# Redesigning a minibinder for a TetR family regulator

Our target was a TetR family transcriptional regulator from Methanosarcina barkeri.

Target sequence: MYLYFRSGRFNLEDYENMDEAAKEILKLNHDKFLLTCDAIKSGIDEGSIRSNVDPVEMTIFLNLIVKGLTELHPDFNKVLEKRGITQHQFFVDAADFIHHMLMNPDKWIKNENNCVNRKIE

Starting binder: NKKIKKIYKLLKIFLEIKKDDGNQLIINIYAMVQKFFEKKYKNLAIIILILFLDEIIKKKIKKEKKKKKN

Structure prediction before any mutation:
């Protein structure tokens, strides 16, 4: 069961004009949404992603962020440049923002204790 | 798992093909994905790249359909 029936965004004729790598990626899985959910769920199970994150909700947020970054409005680029932030840096910062959203709070406390000793009172 | 390993292989192929284009959007996406690898979100990094590729492909298809109607 392949992806062009599921999305309505892609048809077989357009497939022939794509890069070979892109074709292979599209063949791999017909539901990228489910792959993303599974990746988040696995991170929660491993403890690298906070357990109070709903995998479906976070998947939707990631899709929206990716779409927004791909179609970043020129006015926002102007605002960022005025702040001294290049578009390149903004993409790097987006990864950092997402990391902090997903980070297990228990790891924060553990890392804090390892890097900065608690005050002795 | 098997799907994530296969996706990772395809990621390497995609990066080899696209890095020579000098496309600023692709360069920015790569930097973001590299940051996720540094944070040890390897599986999520690969998924993020796939989501970006999907959006780029959809934009290309939409653009070509608009040209045909004009």
């Amino acid at each position: 069961m392949y992806l062009y029936f599921r999305s309505g965004r892609f048809n077989l004729e357009d497939y022939e004009n794509m890069d070979e790598a892109a074709k292979e990626i599209l063949k791999l899985n017909h539901d990228k949404f489910l792959l993303t959910c599974d990746a988040i769920k696995s991170g929660i199970d491993e403890g690298s992603i906070r357990s109070n994150v709903d995998p479906v909700e976070m998947t939707i947020f990631l899709n929206l962020i990716v779409k927004g970054l791909t179609e970043l409005h020129p006015d926002f680029n102007k605002v960022l440049e005025k702040r001294g932030i290049t578009q390149h840096q903004f993409f790097v910062d987006a990864a950092d923002f997402i990391h902090h959203m997903l980070m297990n709070p228990d790891k924060w406390i553990k890392n804090e204790n390892n890097c900065v000793n608690r005050k002795i009172e | 798992n098997k799907k994530i390993k296969k996706i990772y292989k395809l990621l390497k192929i995609f990066l080899e093909i696209k890095k020579d284009d000098g496309n600023q959007l692709i360069i920015n996406i790569y930097a973001m994905v590299q940051k996720f690898f540094e944070k040890k979100y390897k599986n999520l990094a690969i998924i993020i790249l796939i989501l970006f590729l999907d959006e780029i492909i959809k934009k290309k298809i939409k653009k070509e359909k608009k040209k045909k109607k004009n």

Every structure and binding effect here came from a prediction model, so take them as informed guesses rather than measurements.

## 1. Positions 28, 52 and 59

We began with three binder substitutions: asparagine 28 to leucine, phenylalanine 52 to isoleucine and lysine 59 to asparagine. On the target, Asn28 had hydrogen-bonded to Gln87 and touched His88 and Phe91, Phe52 had covered Val66, Leu69 and Phe91, and Lys59 had bonded to Thr70's backbone.

Afterward, predicted affinity was far lower, so the starting design remained our reference. No reliable pose emerged, leaving the culprit unknown.

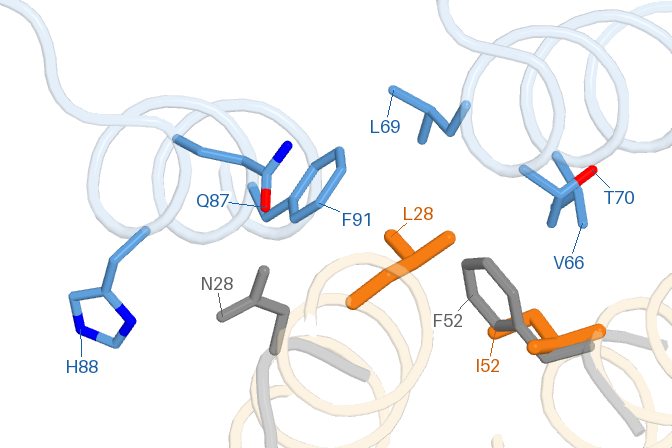
Asparagine 28 to leucine and phenylalanine 52 to isoleucine (old gray, new orange), with target residues including Val66 and Phe91 in blue. Here and below, any dashes link polar atoms that lie close in one sampled model; the text goes by what most predictions agree on, which may be fewer bonds.

## 2. Position 54

Next came aspartate 54 to glutamine. The aspartate had formed a salt bridge with the target's Lys32.

The thing to know is that this left the predicted interaction about the same, and we kept the reference. Gln54 hydrogen-bonded to the target's Asn29, Lys32 and Ile25 backbone, perhaps compensating for the lost charge pair.

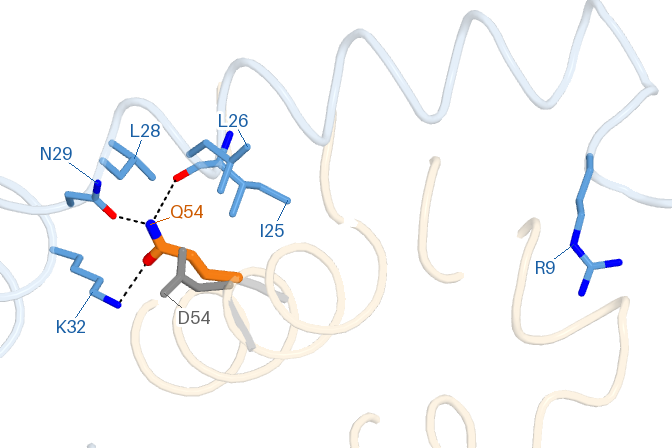
Aspartate 54 to glutamine, near target Ile25, Asn29 and Lys32.

## 3. Position 58

This step changed lysine 58 to glutamate, at a position without steady target contact.

Predicted binding strength seemed level with the reference, which stayed. Glu58 paired with the target's Arg9, but the pose shifted and other contacts disappeared, possibly cancelling any benefit.

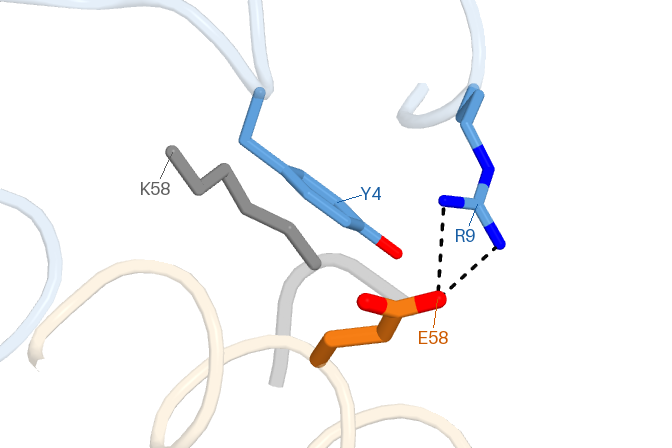
Lysine 58 to glutamate near target Tyr4 and Arg9, with the old binder overlaid on the new pose.

## 4. Positions 28, 32 and 51

Here we had asparagine 28 to serine, methionine 32 to leucine and leucine 51 to serine. Asn28 sat as before, Met32 had touched the target's Leu69, Phe91, Ala94 and Ala95, and Leu51 its Asn63 and Val66.

The modeling suggested much looser binding, and we dropped the variant. It had no dependable pose, though disturbing two hydrophobic contacts together was plausibly costly.

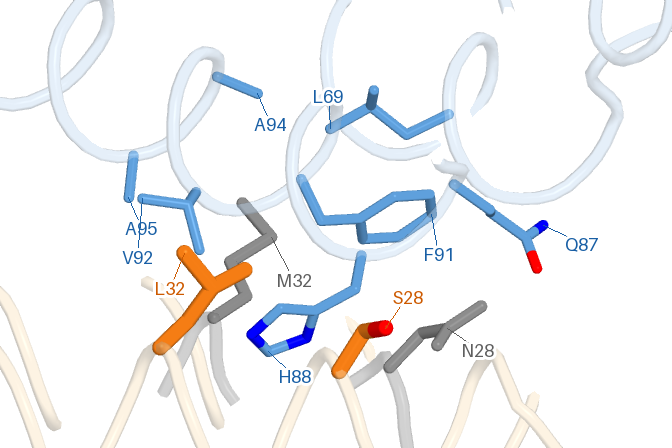
Methionine 32 to leucine and asparagine 28 to serine, near target His88, Phe91 and Ala95.

## 5. Positions 4, 39, 53 and 58

Now take isoleucine 4 to leucine, lysine 39 to arginine, leucine 53 to methionine and lysine 58 to glutamate. Lys39 had paired with the target's Asp96 and touched His99, Leu53 had touched its Ile25, and the others had no steady partners.

The model said the interface strengthened, making this the new reference. Arg39 kept the salt bridge, Met53 reached the target's Asn29 and Lys32, Glu58 only grazed its Tyr4 and Arg9, and Leu4 stayed clear. The pose shifted, bringing the binder's first helix against the target's Glu24, Ile25 and Leu35. That added surface may explain the gain, but no single substitution could be credited.

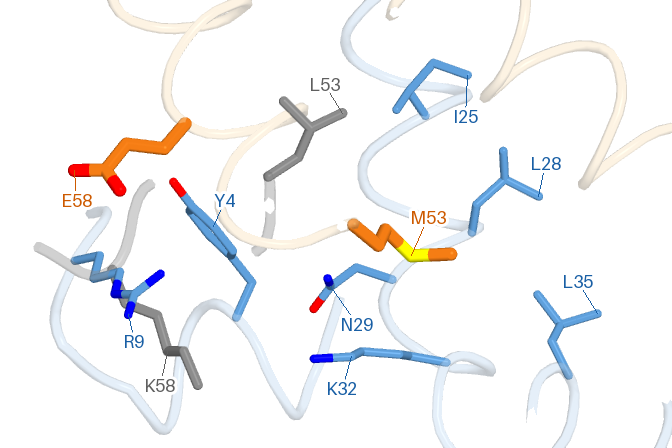
Leucine 53 to methionine and lysine 58 to glutamate, near target Arg9, Asn29 and Lys32.

## 6. Position 52

We then tried phenylalanine 52 to leucine. The ring had rested on the target's Val66, Thr70 and Phe91.

After this substitution, computed affinity fell sharply, and the reference stood. Leu52 reached only Val66, presumably being too small to span the patch or meet its aromatic partner.

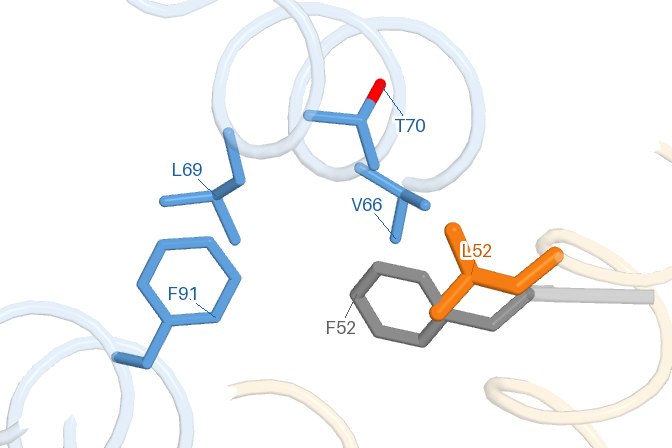
Phenylalanine 52 to leucine, near target Val66, Thr70 and Phe91.

## 7. Positions 44, 50, 51 and 55

This step combined leucine 44 to tyrosine, isoleucine 50 to valine, leucine 51 to isoleucine and glutamate 55 to arginine. On the target, Leu44 had touched Ile49, His99 and Leu102; Ile50, Leu35 and Thr36; Leu51, Thr36, Leu62, Asn63 and Val66; and Glu55, Thr70.

What mattered was that the predicted interaction weakened greatly, so none was kept. Tyr44 added hydrogen bonds, Arg55 kept its partner, Val50 touched only the target's Lys32, and Ile51 lost a backbone hydrogen bond to that lysine. With so much packing preserved, the contacts hardly explained the drop.

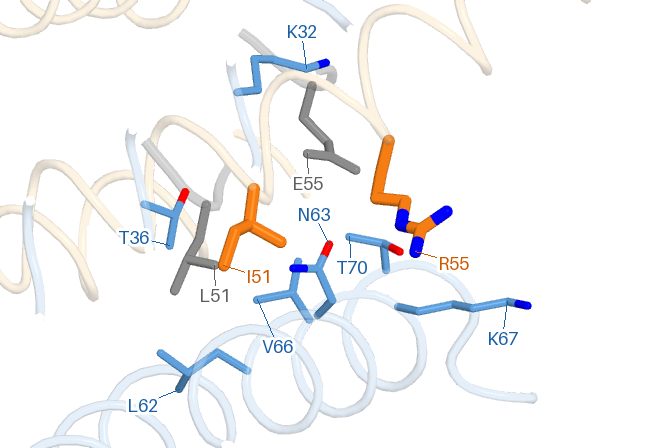
Leucine 51 to isoleucine and glutamate 55 to arginine, near target Leu62, Val66 and Thr70.

## 8. Positions 9, 47, 65 and 68

Next were lysine 9 to leucine, isoleucine 47 to tryptophan, lysine 65 to tyrosine and lysine 68 to glutamine. Lys9 and Lys65 had formed salt bridges with the target's Glu24 and Asp14, Lys68 had touched its Asn17, and Ile47 its Ala39 and Ile40.

Modeled binding strength seemed lower than for the reference, which we retained. All three lysine replacements lost contact, and in a shifted pose Trp47 lay on the target's Leu28, Leu35 and Thr36. Lost charge pairs or added bulk could have been responsible.

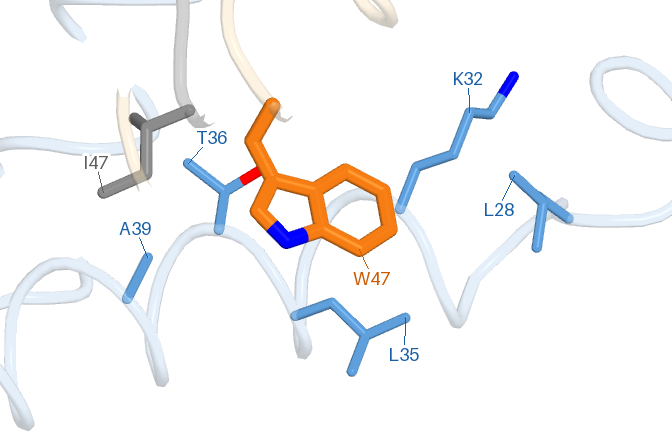
Isoleucine 47 to tryptophan near target Leu28, Leu35 and Thr36, with the old binder overlaid on the new pose.

## 9. Positions 43, 60 and 64

Consider asparagine 43 to isoleucine, lysine 60 to tyrosine and glutamate 64 to isoleucine. Asn43 had hydrogen-bonded to the target's Glu46, Lys60 had touched its Ala22, and Glu64 had sat near its similarly charged Asp19.

The modeled complex suggested tighter binding, and this became the reference. Ile43 lay against the target's Ser42, Gly43 and Glu46, Tyr60 stayed on Ala22, and Ile64 brushed Asp19 and Ala22. Relieved repulsion and extra nonpolar packing may both have helped.

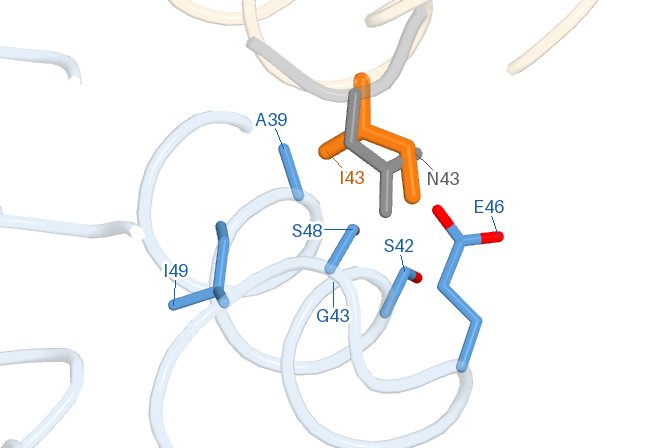
Asparagine 43 to isoleucine, near target Ser42, Gly43 and Glu46.

## 10. Positions 31, 44 and 54

Then came alanine 31 to valine, leucine 44 to asparagine and aspartate 54 to glutamate. On the target, Ala31 had touched His88, Leu44 had covered Ile49, His99 and Leu102, and Asp54 had engaged Tyr4, Asn29 and Lys32.

The model predicted a weaker interface, so we moved on without them. Val31 kept its contact, Glu54 switched its salt bridge to the target's Arg9, and Asn44 made only a hydrogen bond to His99. Uncovering that hydrophobic patch was one likely cost.

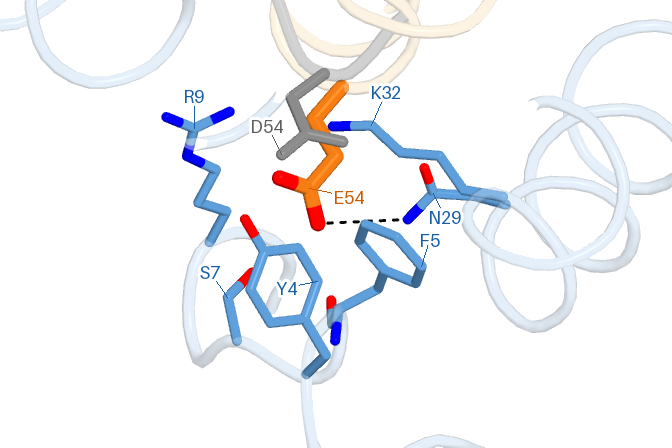
Aspartate 54 to glutamate, near target Arg9, Asn29 and Lys32.

## 11. Positions 6, 36 and 54

We tried lysine 6 to glutamate, phenylalanine 36 to arginine and aspartate 54 to leucine. Lys6 had touched the target's Leu28, Phe36 its Ala95 and His99, and Asp54 had bonded to its Asn29 and Lys32.

After these substitutions, expected affinity was far lower, and the reference held. No trustworthy pose appeared, but putting charge on a packing site and a hydrocarbon among polar partners could each have hurt.

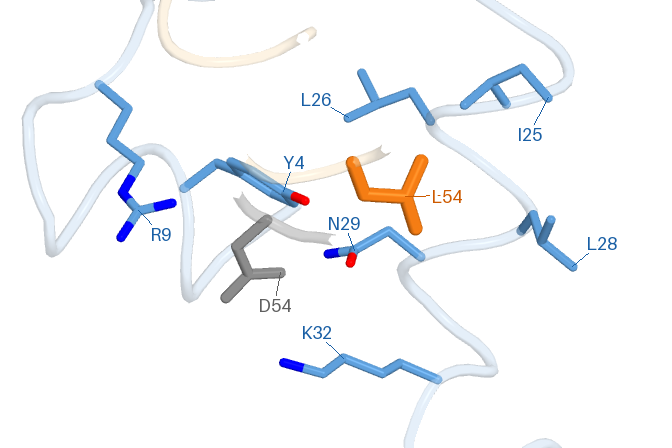
Aspartate 54 to leucine, overlaid on the reference pose near target Asn29 and Lys32.

## 12. Position 28

This step was asparagine 28 to isoleucine. In the reference, the asparagine lay against the target's His88 and Phe91.

The point to remember is that the predicted interaction weakened severely, and we discarded the change. Ile28 kept both partners and added Gln87, while the binder's Met32 and Leu51 each lost a contact. Those small differences did not explain so large an effect.

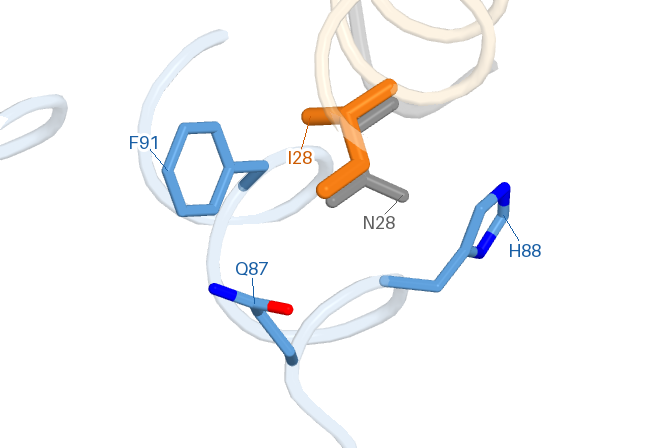
Asparagine 28 to isoleucine, near target Gln87, His88 and Phe91.

## 13. Positions 28, 47, 52 and 68

Here we combined asparagine 28 to arginine, isoleucine 47 to valine, phenylalanine 52 to leucine and lysine 68 to glycine. On the target, Asn28 had touched His88 and Phe91; Ile47, Ala39 and Ile40; Phe52, Val66, Thr70 and Phe91; and Lys68, Asn17.

Computed binding strength looked far below the reference, which stayed. Arg28 traded the target's His88 for Gln87, Val47 moved to its Thr36, and Gly68 lost contact. Leu52 again reached only Val66 and, judging from step 6, might have accounted for the drop by itself.

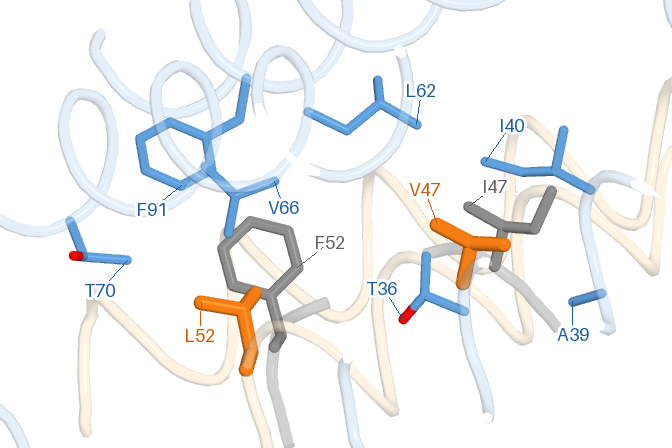
Isoleucine 47 to valine and phenylalanine 52 to leucine, near target Thr36, Val66 and Phe91.

## 14. Position 14

Next was phenylalanine 14 to isoleucine, a first-helix position with no steady target partner.

The modeled complex pointed to tighter binding, giving us a new reference. Ile14 made no contact either, but the binder's Lys3, Leu4 and Lys6 gained packing on the target's Leu28, Ala39 and Glu24, while some other contacts went. The smaller side chain perhaps let this helix settle differently.

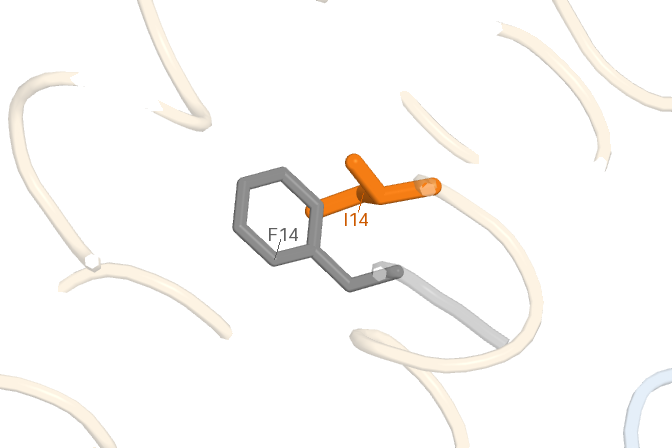
Phenylalanine 14 to isoleucine, with no target residue close enough to show.

## 15. Position 47

We tested isoleucine 47 to valine alone. The isoleucine had rested on the target's Ala39 and Ile40.

The model said the interface stayed about as strong, and the reference was unchanged. Val47 only skimmed those residues, suggesting that snug packing here was not essential.

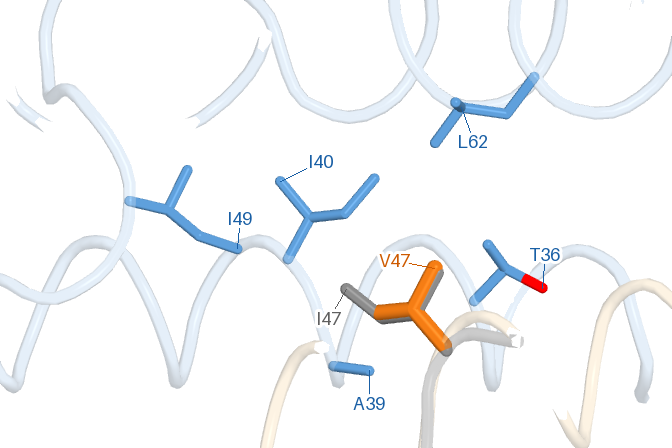
Isoleucine 47 to valine, near target Ala39 and Ile40.

## 16. Positions 41, 53 and 64

This step brought tyrosine 41 to glutamate, methionine 53 to isoleucine and isoleucine 64 to lysine. Tyr41 had touched the target's His99, Met53 its Ile25 and Asn29, and Ile64 its Asn17 and Met18.

After these changes, predicted affinity was lower, and we kept the reference. Glu41 hydrogen-bonded to His99 and Ile53 added the target's Leu28 and Lys32, but Lys64 scarcely reached its Asp19. The first-helix contacts gained in step 14 vanished, which may have outweighed the additions.

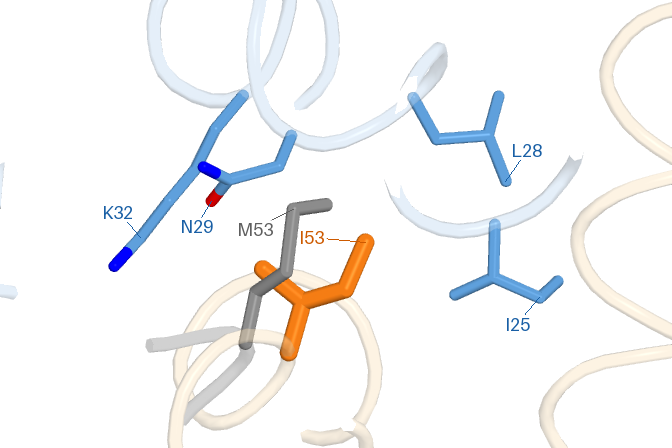
Methionine 53 to isoleucine, near target Ile25, Leu28, Asn29 and Lys32.

## What this target wanted

The best design carried the substitutions from steps 5, 9 and 14. It was predicted to bind far better than the start, with a confidently modeled interface.

Final binder: NKKLKKIYKLLKIILEIKKDDGNQLIINIYAMVQKFFERKYKILAIIILILFMDEIIEKYIKKIKKKKKN

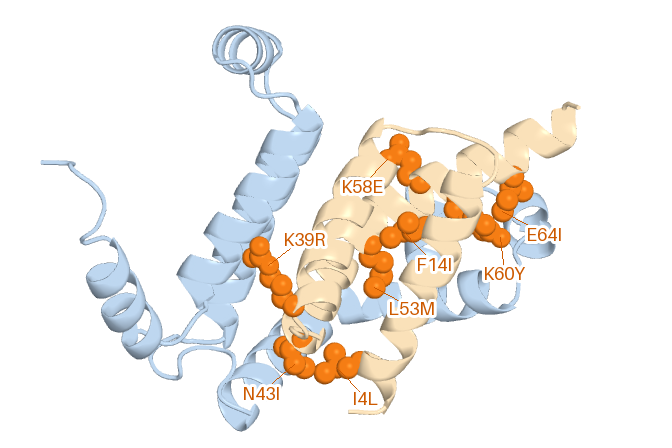
The final complex, with the target pale blue, the binder pale orange and side chains differing from the start as orange spheres.

The predictions most clearly favored two binder residues beside the target's Phe91: aromatic Phe52 and the small amide Asn28. Every variant replacing either fared far worse, though only leucine at 52 and isoleucine at 28 were tested alone.

With less certainty, since these changed only in groups, they favored nonpolar packing from the binder's Met32, Phe36, Leu44, Ile50 and Leu51. Position 54 seemed to suit aspartate or glutamine, facing the target's Asn29 and Lys32, while position 47 accepted isoleucine or valine. The best design also set positive charges at 9, 39 and 65 against the target's Glu24, Asp96 and Asp14, and gained from isoleucine at 14, outside the interface.

The predictions argued against shrinking the ring at 52, and more tentatively against polar residues on hydrophobic patches, stripping the paired lysines, or an acid near the target's Asp19.